# Nanobody replacements against a bacterial PemK/MazF family toxin

The target, a type II toxin-antitoxin system PemK/MazF family toxin: MAVKANPQPGDVILVEFPFSDVEGSKQRPAVVVSASSYPDCENEVIVLMITSQIQRAVCETDCQLWDWREAGLTTPSAVRCRPATIRMERVKSILGRLSEPDWQAVRECLRRAFGI

The starting nanobody, numbered sequentially rather than by an antibody scheme: QVKLEESGGGLVQAGRSLRLSCAASEHIASLYMMGWFRQAPGKERESVAVIVNTVGLISYADSVKGRFTISRDNAKKTLYLQMNSLKPEDTAVYYCAAQRRPWGYLSSWGQGTQVTVSS

All structures and outcomes described here are computed predictions, and none has been measured.

## V52K and G104N

The first trial, V52K with G104N, is predicted to be severely damaging. In the starting binder, V52 of CDR2 rests against target P101, and G104 of CDR3 forms a backbone hydrogen bond with target D62. The variant cannot be placed reliably, so neither replacement can be singled out.

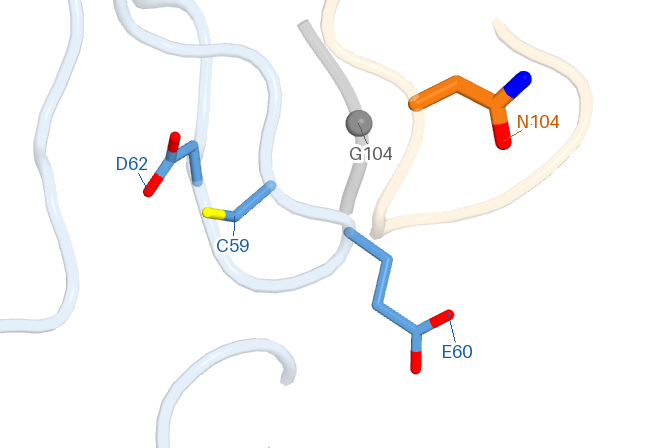
G104N overlaid on the earlier pose near target C59, E60 and D62, with old side chains gray, new ones orange and target residues blue. These views use one predicted model apiece and draw its polar contacts as dashes; the description keeps to bonds found in a majority of the models.

## M34S, L57S, A98I and L106M

Together, M34S, L57S, A98I and L106M come out far behind in the prediction. Of these binder positions, only L57 in CDR2 makes substantial contact, against target E100 and P101. M34 and A98 graze target W66, and L106 has no consistent partner. No dependable pose emerges, and the cause may include changes within the nanobody itself.

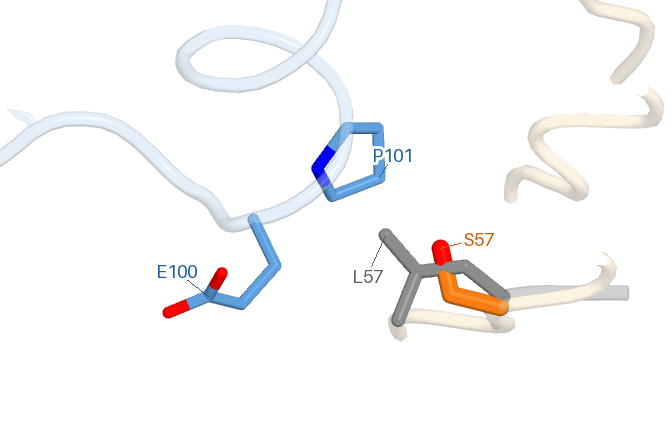
L57S overlaid on the earlier pose beside target E100 and P101.

## Y32F, V52R, Y105F and S107L

Combining Y32F, V52R, Y105F and S107L is predicted to weaken binding greatly. The binder loses three hydroxyls, including that of Y105, which lies against target V58. It also brings a long, charged side chain to target P101, plausibly a poor substitute for valine, although the uncertain pose leaves this unconfirmed.

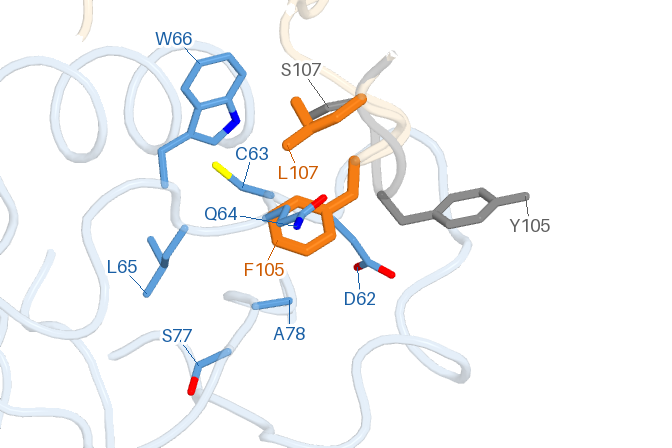
Y105F and S107L overlaid on the earlier pose, with target D62, Q64 and W66.

## S59D and G104A

The pair S59D and G104A falls far behind in the prediction. Binder S59 sits against target P101, where a carboxylate may be hard to accommodate, while alanine restricts the backbone that bonds to target D62. Either could explain the loss of a well-defined pose.

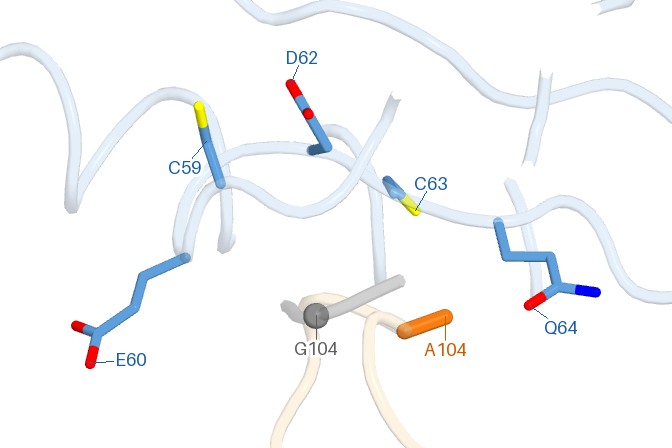
G104A near target E60, D62 and Q64.

## Y105S and S107Y

Y105S with S107Y is predicted to be damaging. The CDR3 loop gives up the ring that covers target V58 and gains one where serine only brushes target Q64 and W66. Lost packing and crowding are both possible, but the variant's placement is too uncertain to distinguish them.

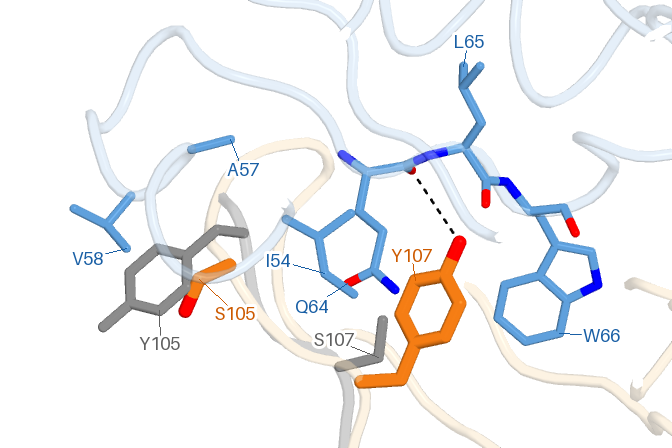
Y105S and S107Y with target V58, Q64 and W66.

## L57Y and W103E

A large loss of binding is predicted for L57Y with W103E, and no convincing pose remains. Binder W103 lies against target E60 and R112. Glutamate could pair with the arginine, but might be repelled by E60 and its acidic neighbours. The bulkier tyrosine beside target P101 may also contribute.

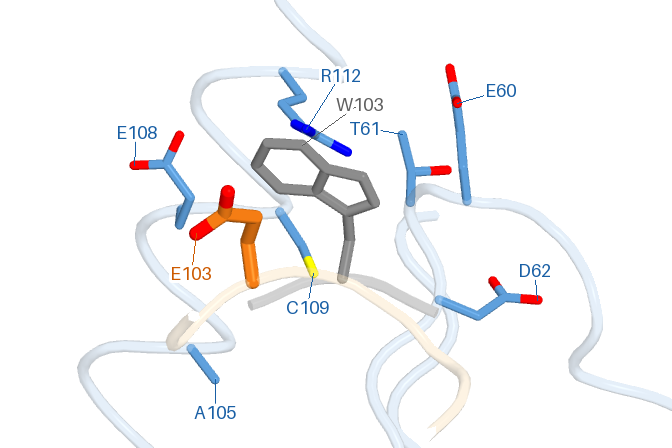
W103E among target E60, D62, E108 and R112.

## Y32F, M33I, G104F and Y105W

The set Y32F, M33I, G104F and Y105W comes out far behind in the prediction. It puts a branched side chain where binder M33 meets target W66, and two large rings where CDR3 meets target D62 and V58. This added hydrophobic surface yields no reliable complex, for reasons the contacts do not resolve.

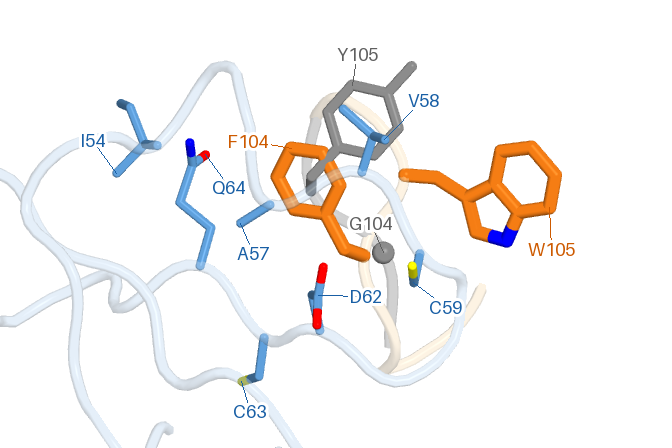
G104F and Y105W near target V58, D62 and Q64.

## V52N, A97L, A98P and Y105R

V52N, A97L, A98P and Y105R are jointly predicted to be highly damaging, leaving the pose undetermined. Polar groups replace the binder's nonpolar contacts with target P101 and V58. At the base of CDR3, leucine enlarges a residue already touching target W66, and proline may distort the strand.

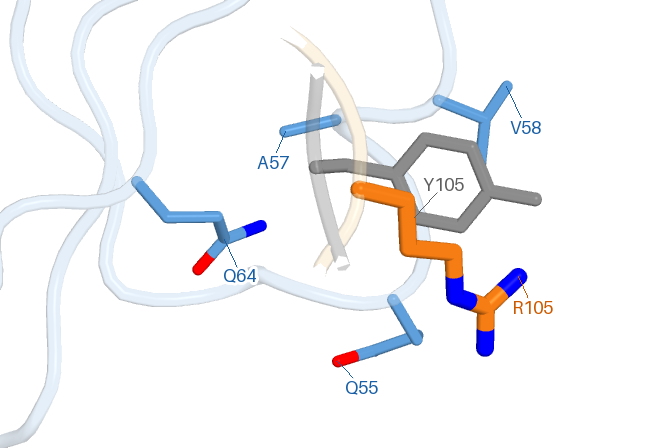
Y105R near target A57, V58 and Q64.

## M34I, L57N, Q99F and W103Y

Predicted binding weakens sharply with M34I, L57N, Q99F and W103Y. Phenylalanine cannot reproduce the hydrogen bond from binder Q99 to target W66, and the side chains facing target P101 and R112 change as well. Without a trustworthy pose, their contributions remain inseparable.

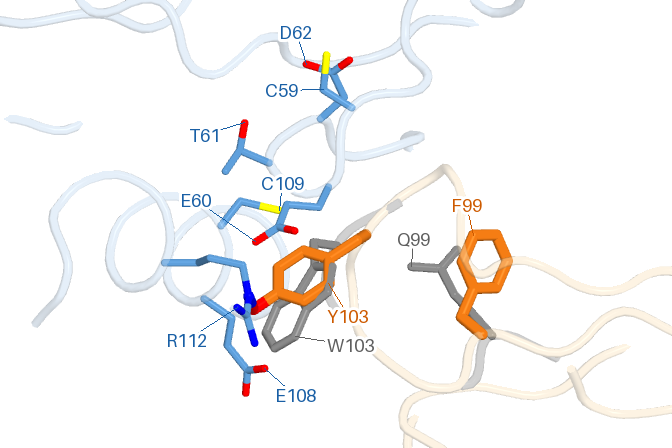
W103Y and Q99F, with target E60, E108 and R112.

## P102E

On its own, P102E is predicted to be severely damaging. This CDR3 proline rests on target A105 and E108, in a helix, and the variant has no secure pose. Repulsion between the new glutamate and target E108 is a likely explanation.

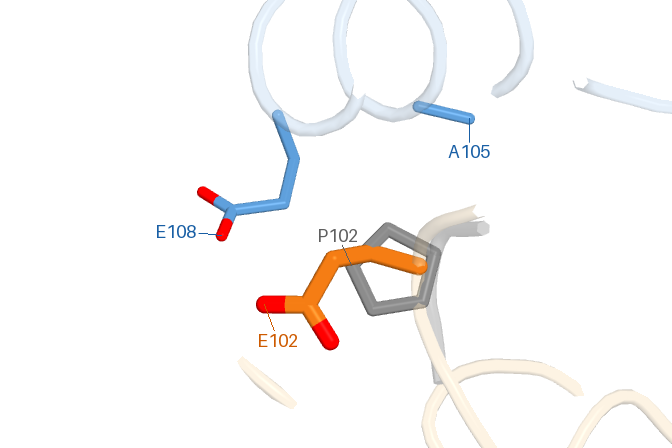
P102E beside target A105 and E108.

## M33R and S107T

M33R with S107T is predicted to strengthen binding. In CDR1, arginine keeps methionine's packing against target W66 while adding a salt bridge to target D102 and a hydrogen bond to the backbone of target Q64. Its long stem and charged tip appear to suit an aromatic surface bordered by an acid.

In CDR3, T107 turns a glancing contact into hydrogen bonds with target Q64 and W66, and also packs against that tryptophan. Binder S47 and Q99 lose their hydrogen bonds to it. The gain belongs to the pair, and both replacements enter the working design.

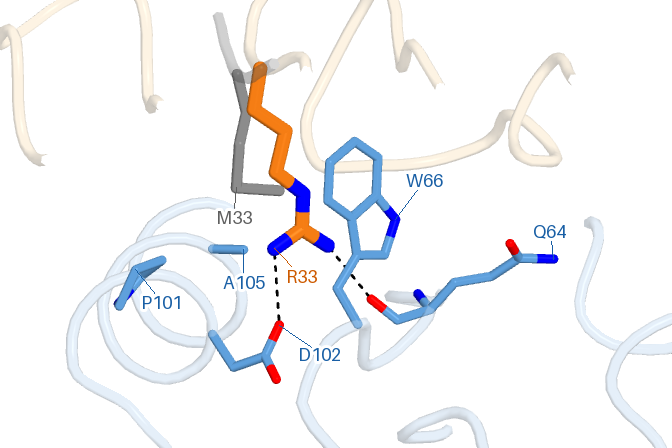
M33R with target Q64, W66 and D102.

## L106V

L106V is predicted to be tolerated, with no clear gain. Binder L106 only skims target Q64, and valine makes no lasting contact, suggesting that this side chain adds little to the interface. The working design keeps leucine.

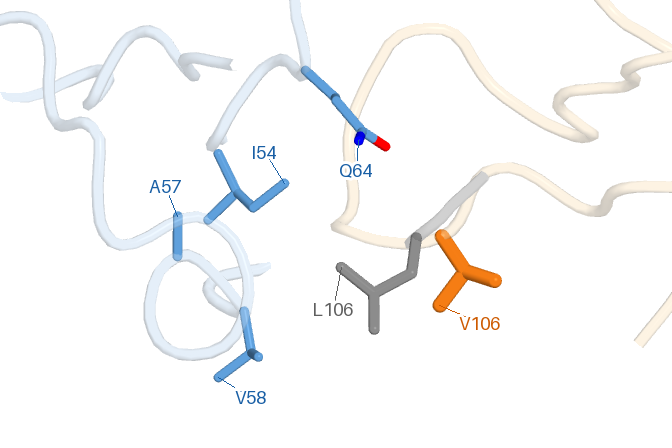
L106V near target V58 and Q64.

## Y32S and L57A

Y32S with L57A comes out about level in the prediction. Binder position 32 loses contact with target A105, and position 57 retains target E100 but not P101. Binder T107 loses hydrogen bonds, while S47 and S59 gain them to target W66 and D67, respectively, perhaps in compensation. Neither replacement is kept.

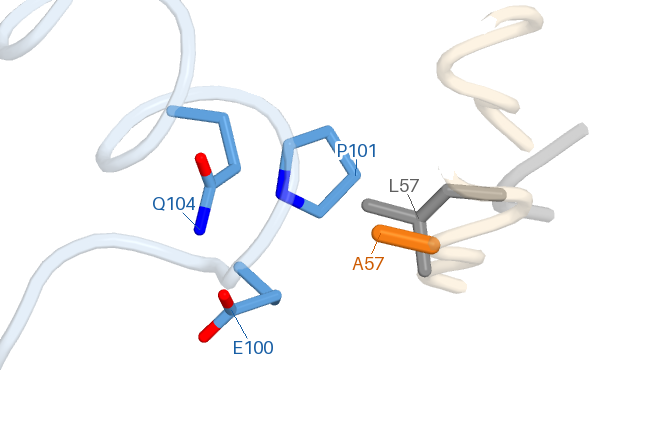
L57A beside target E100 and P101.

## P102R

P102R is predicted to be advantageous and joins the working design. Arginine preserves proline's contacts with target A105 and E108, extends to C63 and C109, forms a salt bridge with E108, and hydrogen-bonds to the backbone of E60 and D62. Set against P102E, this suggests that the pocket prefers positive charge, despite nearby target R112.

Elsewhere, binder Y32 gains a hydrogen bond to target E108, binder W103 loses contact with target R112, and the salt bridge to target R69 passes from binder E46 to E44.

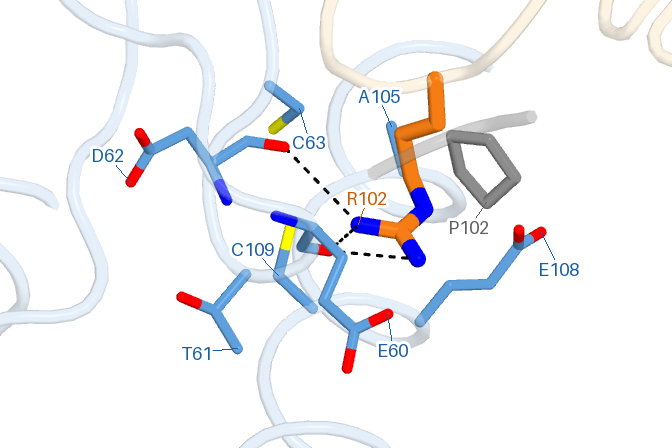
P102R among target E60, D62, E108 and C109.

## G35V, V52G, L57F and T107I

The prediction puts G35V, V52G, L57F and T107I far behind the working design, with no reliable pose. Glycine removes a binder side chain from target P101, while isoleucine lacks the hydroxyl that T107 offers to target Q64 and W66. Added bulk at binder positions 35 and 57 could also matter.

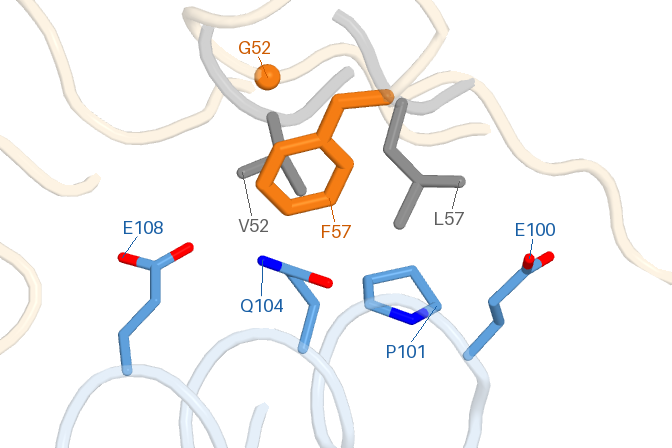
L57F and V52G overlaid on the earlier pose near target E100 and P101.

## S30D and Q99N

S30D with Q99N is predicted to weaken binding markedly. Binder position 30 has no regular partner before or after, and position 99 remains marginal beside target W66. Hydrogen bonds from binder Y32 to target E108 and from binder R102 to target E60 disappear, though other contacts form. These shifts do not readily explain so large a decline.

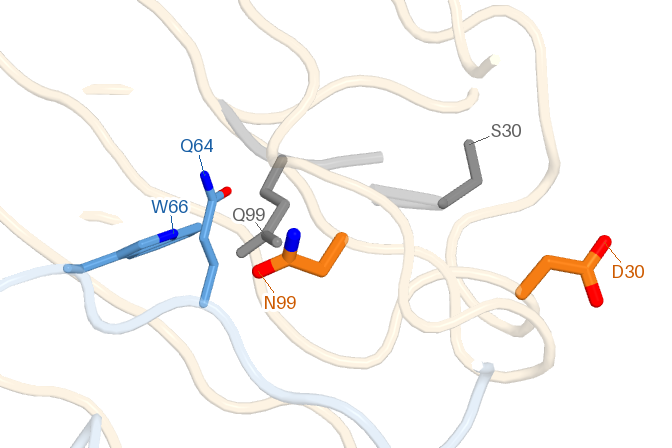
Q99N and S30D, with target Q64 and W66.

## R33K, M34R, L57I and W103F

R33K, M34R, L57I and W103F prove highly damaging in the prediction, and the pose becomes uncertain. Lysine keeps the charge of binder R33 but may not bridge target Q64 and D102 as arginine does. Binder position 34 normally points into the nanobody core, so a charge there could also disturb the fold.

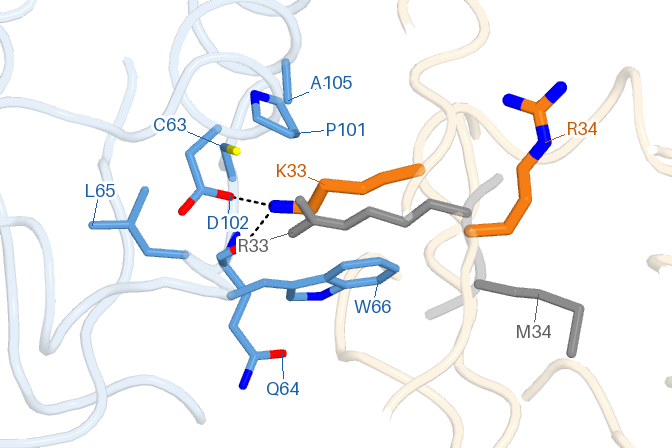
R33K and M34R near target Q64, W66 and D102.

## T54G, Q99N, W103N and G104L

T54G, Q99N, W103N and G104L come out ahead in the prediction, and all are retained. The pose shifts. Binder G104 only grazed target A57 and V58, whereas L104 lies against target C63, A105, E108 and C109 and forms a backbone hydrogen bond with target Q64. Leucine thus occupies the largely nonpolar patch previously covered by binder R102.

Binder N99 now packs against target W66. G54 gives up threonine's hydrogen bond to target E108, and N103 loses tryptophan's contacts with target C59 and E60. Leucine's fit is an appealing explanation, but no trial isolates it, and Q99N also appeared in a much poorer variant.

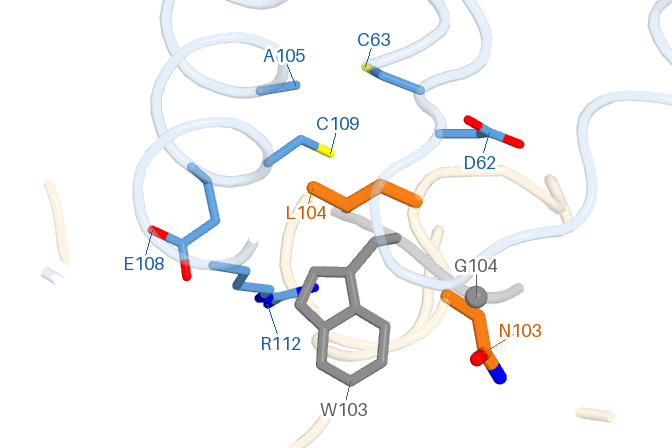
G104L and W103N, with the old binder overlaid on the new pose, near target C63, A105, E108 and C109.

## The final design

The best design overall carries M33R, T54G, Q99N, P102R, W103N, G104L and S107T. It is predicted to be far ahead of the starting nanobody, with a confidently modelled interface.

Its sequence: QVKLEESGGGLVQAGRSLRLSCAASEHIASLYRMGWFRQAPGKERESVAVIVNGVGLISYADSVKGRFTISRDNAKKTLYLQMNSLKPEDTAVYYCAANRRRNLYLTSWGQGTQVTVSS

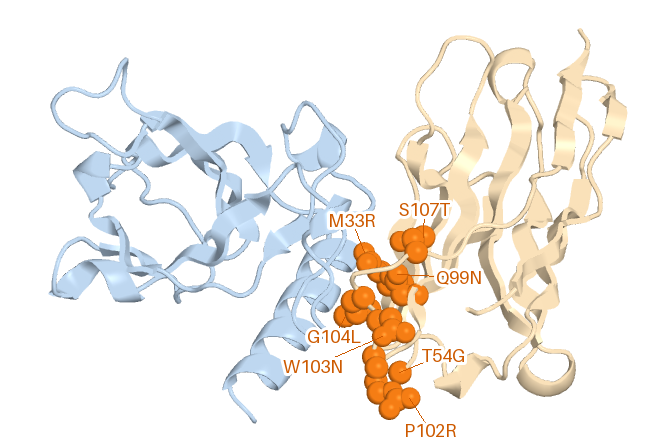
The final complex, with the target pale blue, the binder pale orange and side chains that differ from the start as orange spheres.

## What the target asks of a binder

The predictions favor enclosing target W66 with binder R33, F37, V50, A97, N99 and T107. Position 33 suits a long cation that reaches target D102, and position 107 a small hydroxyl-bearing residue beside target Q64. Compact side chains at binder positions 50, 52 and 59 cover target P101, while framework E44 and S47 engage target R69 and D67.

In CDR3, the predictions favor filling the patch around target C63, A105 and C109, first with R102 and, after the shift, with L104. Binder Y105 covers the neighbouring target loop from V58 to D62, and backbone hydrogen bonds to D62 and Q64 secure the CDR3 loop.

The clearest thing to avoid is an acid at binder position 102, facing target E108. Every variant altering binder V52 or Y105 also fares worse in the predictions, though always alongside other replacements, so preserving them is a precaution. Binder positions 32, 57 and 106 tolerate certain smaller side chains, with no predicted benefit.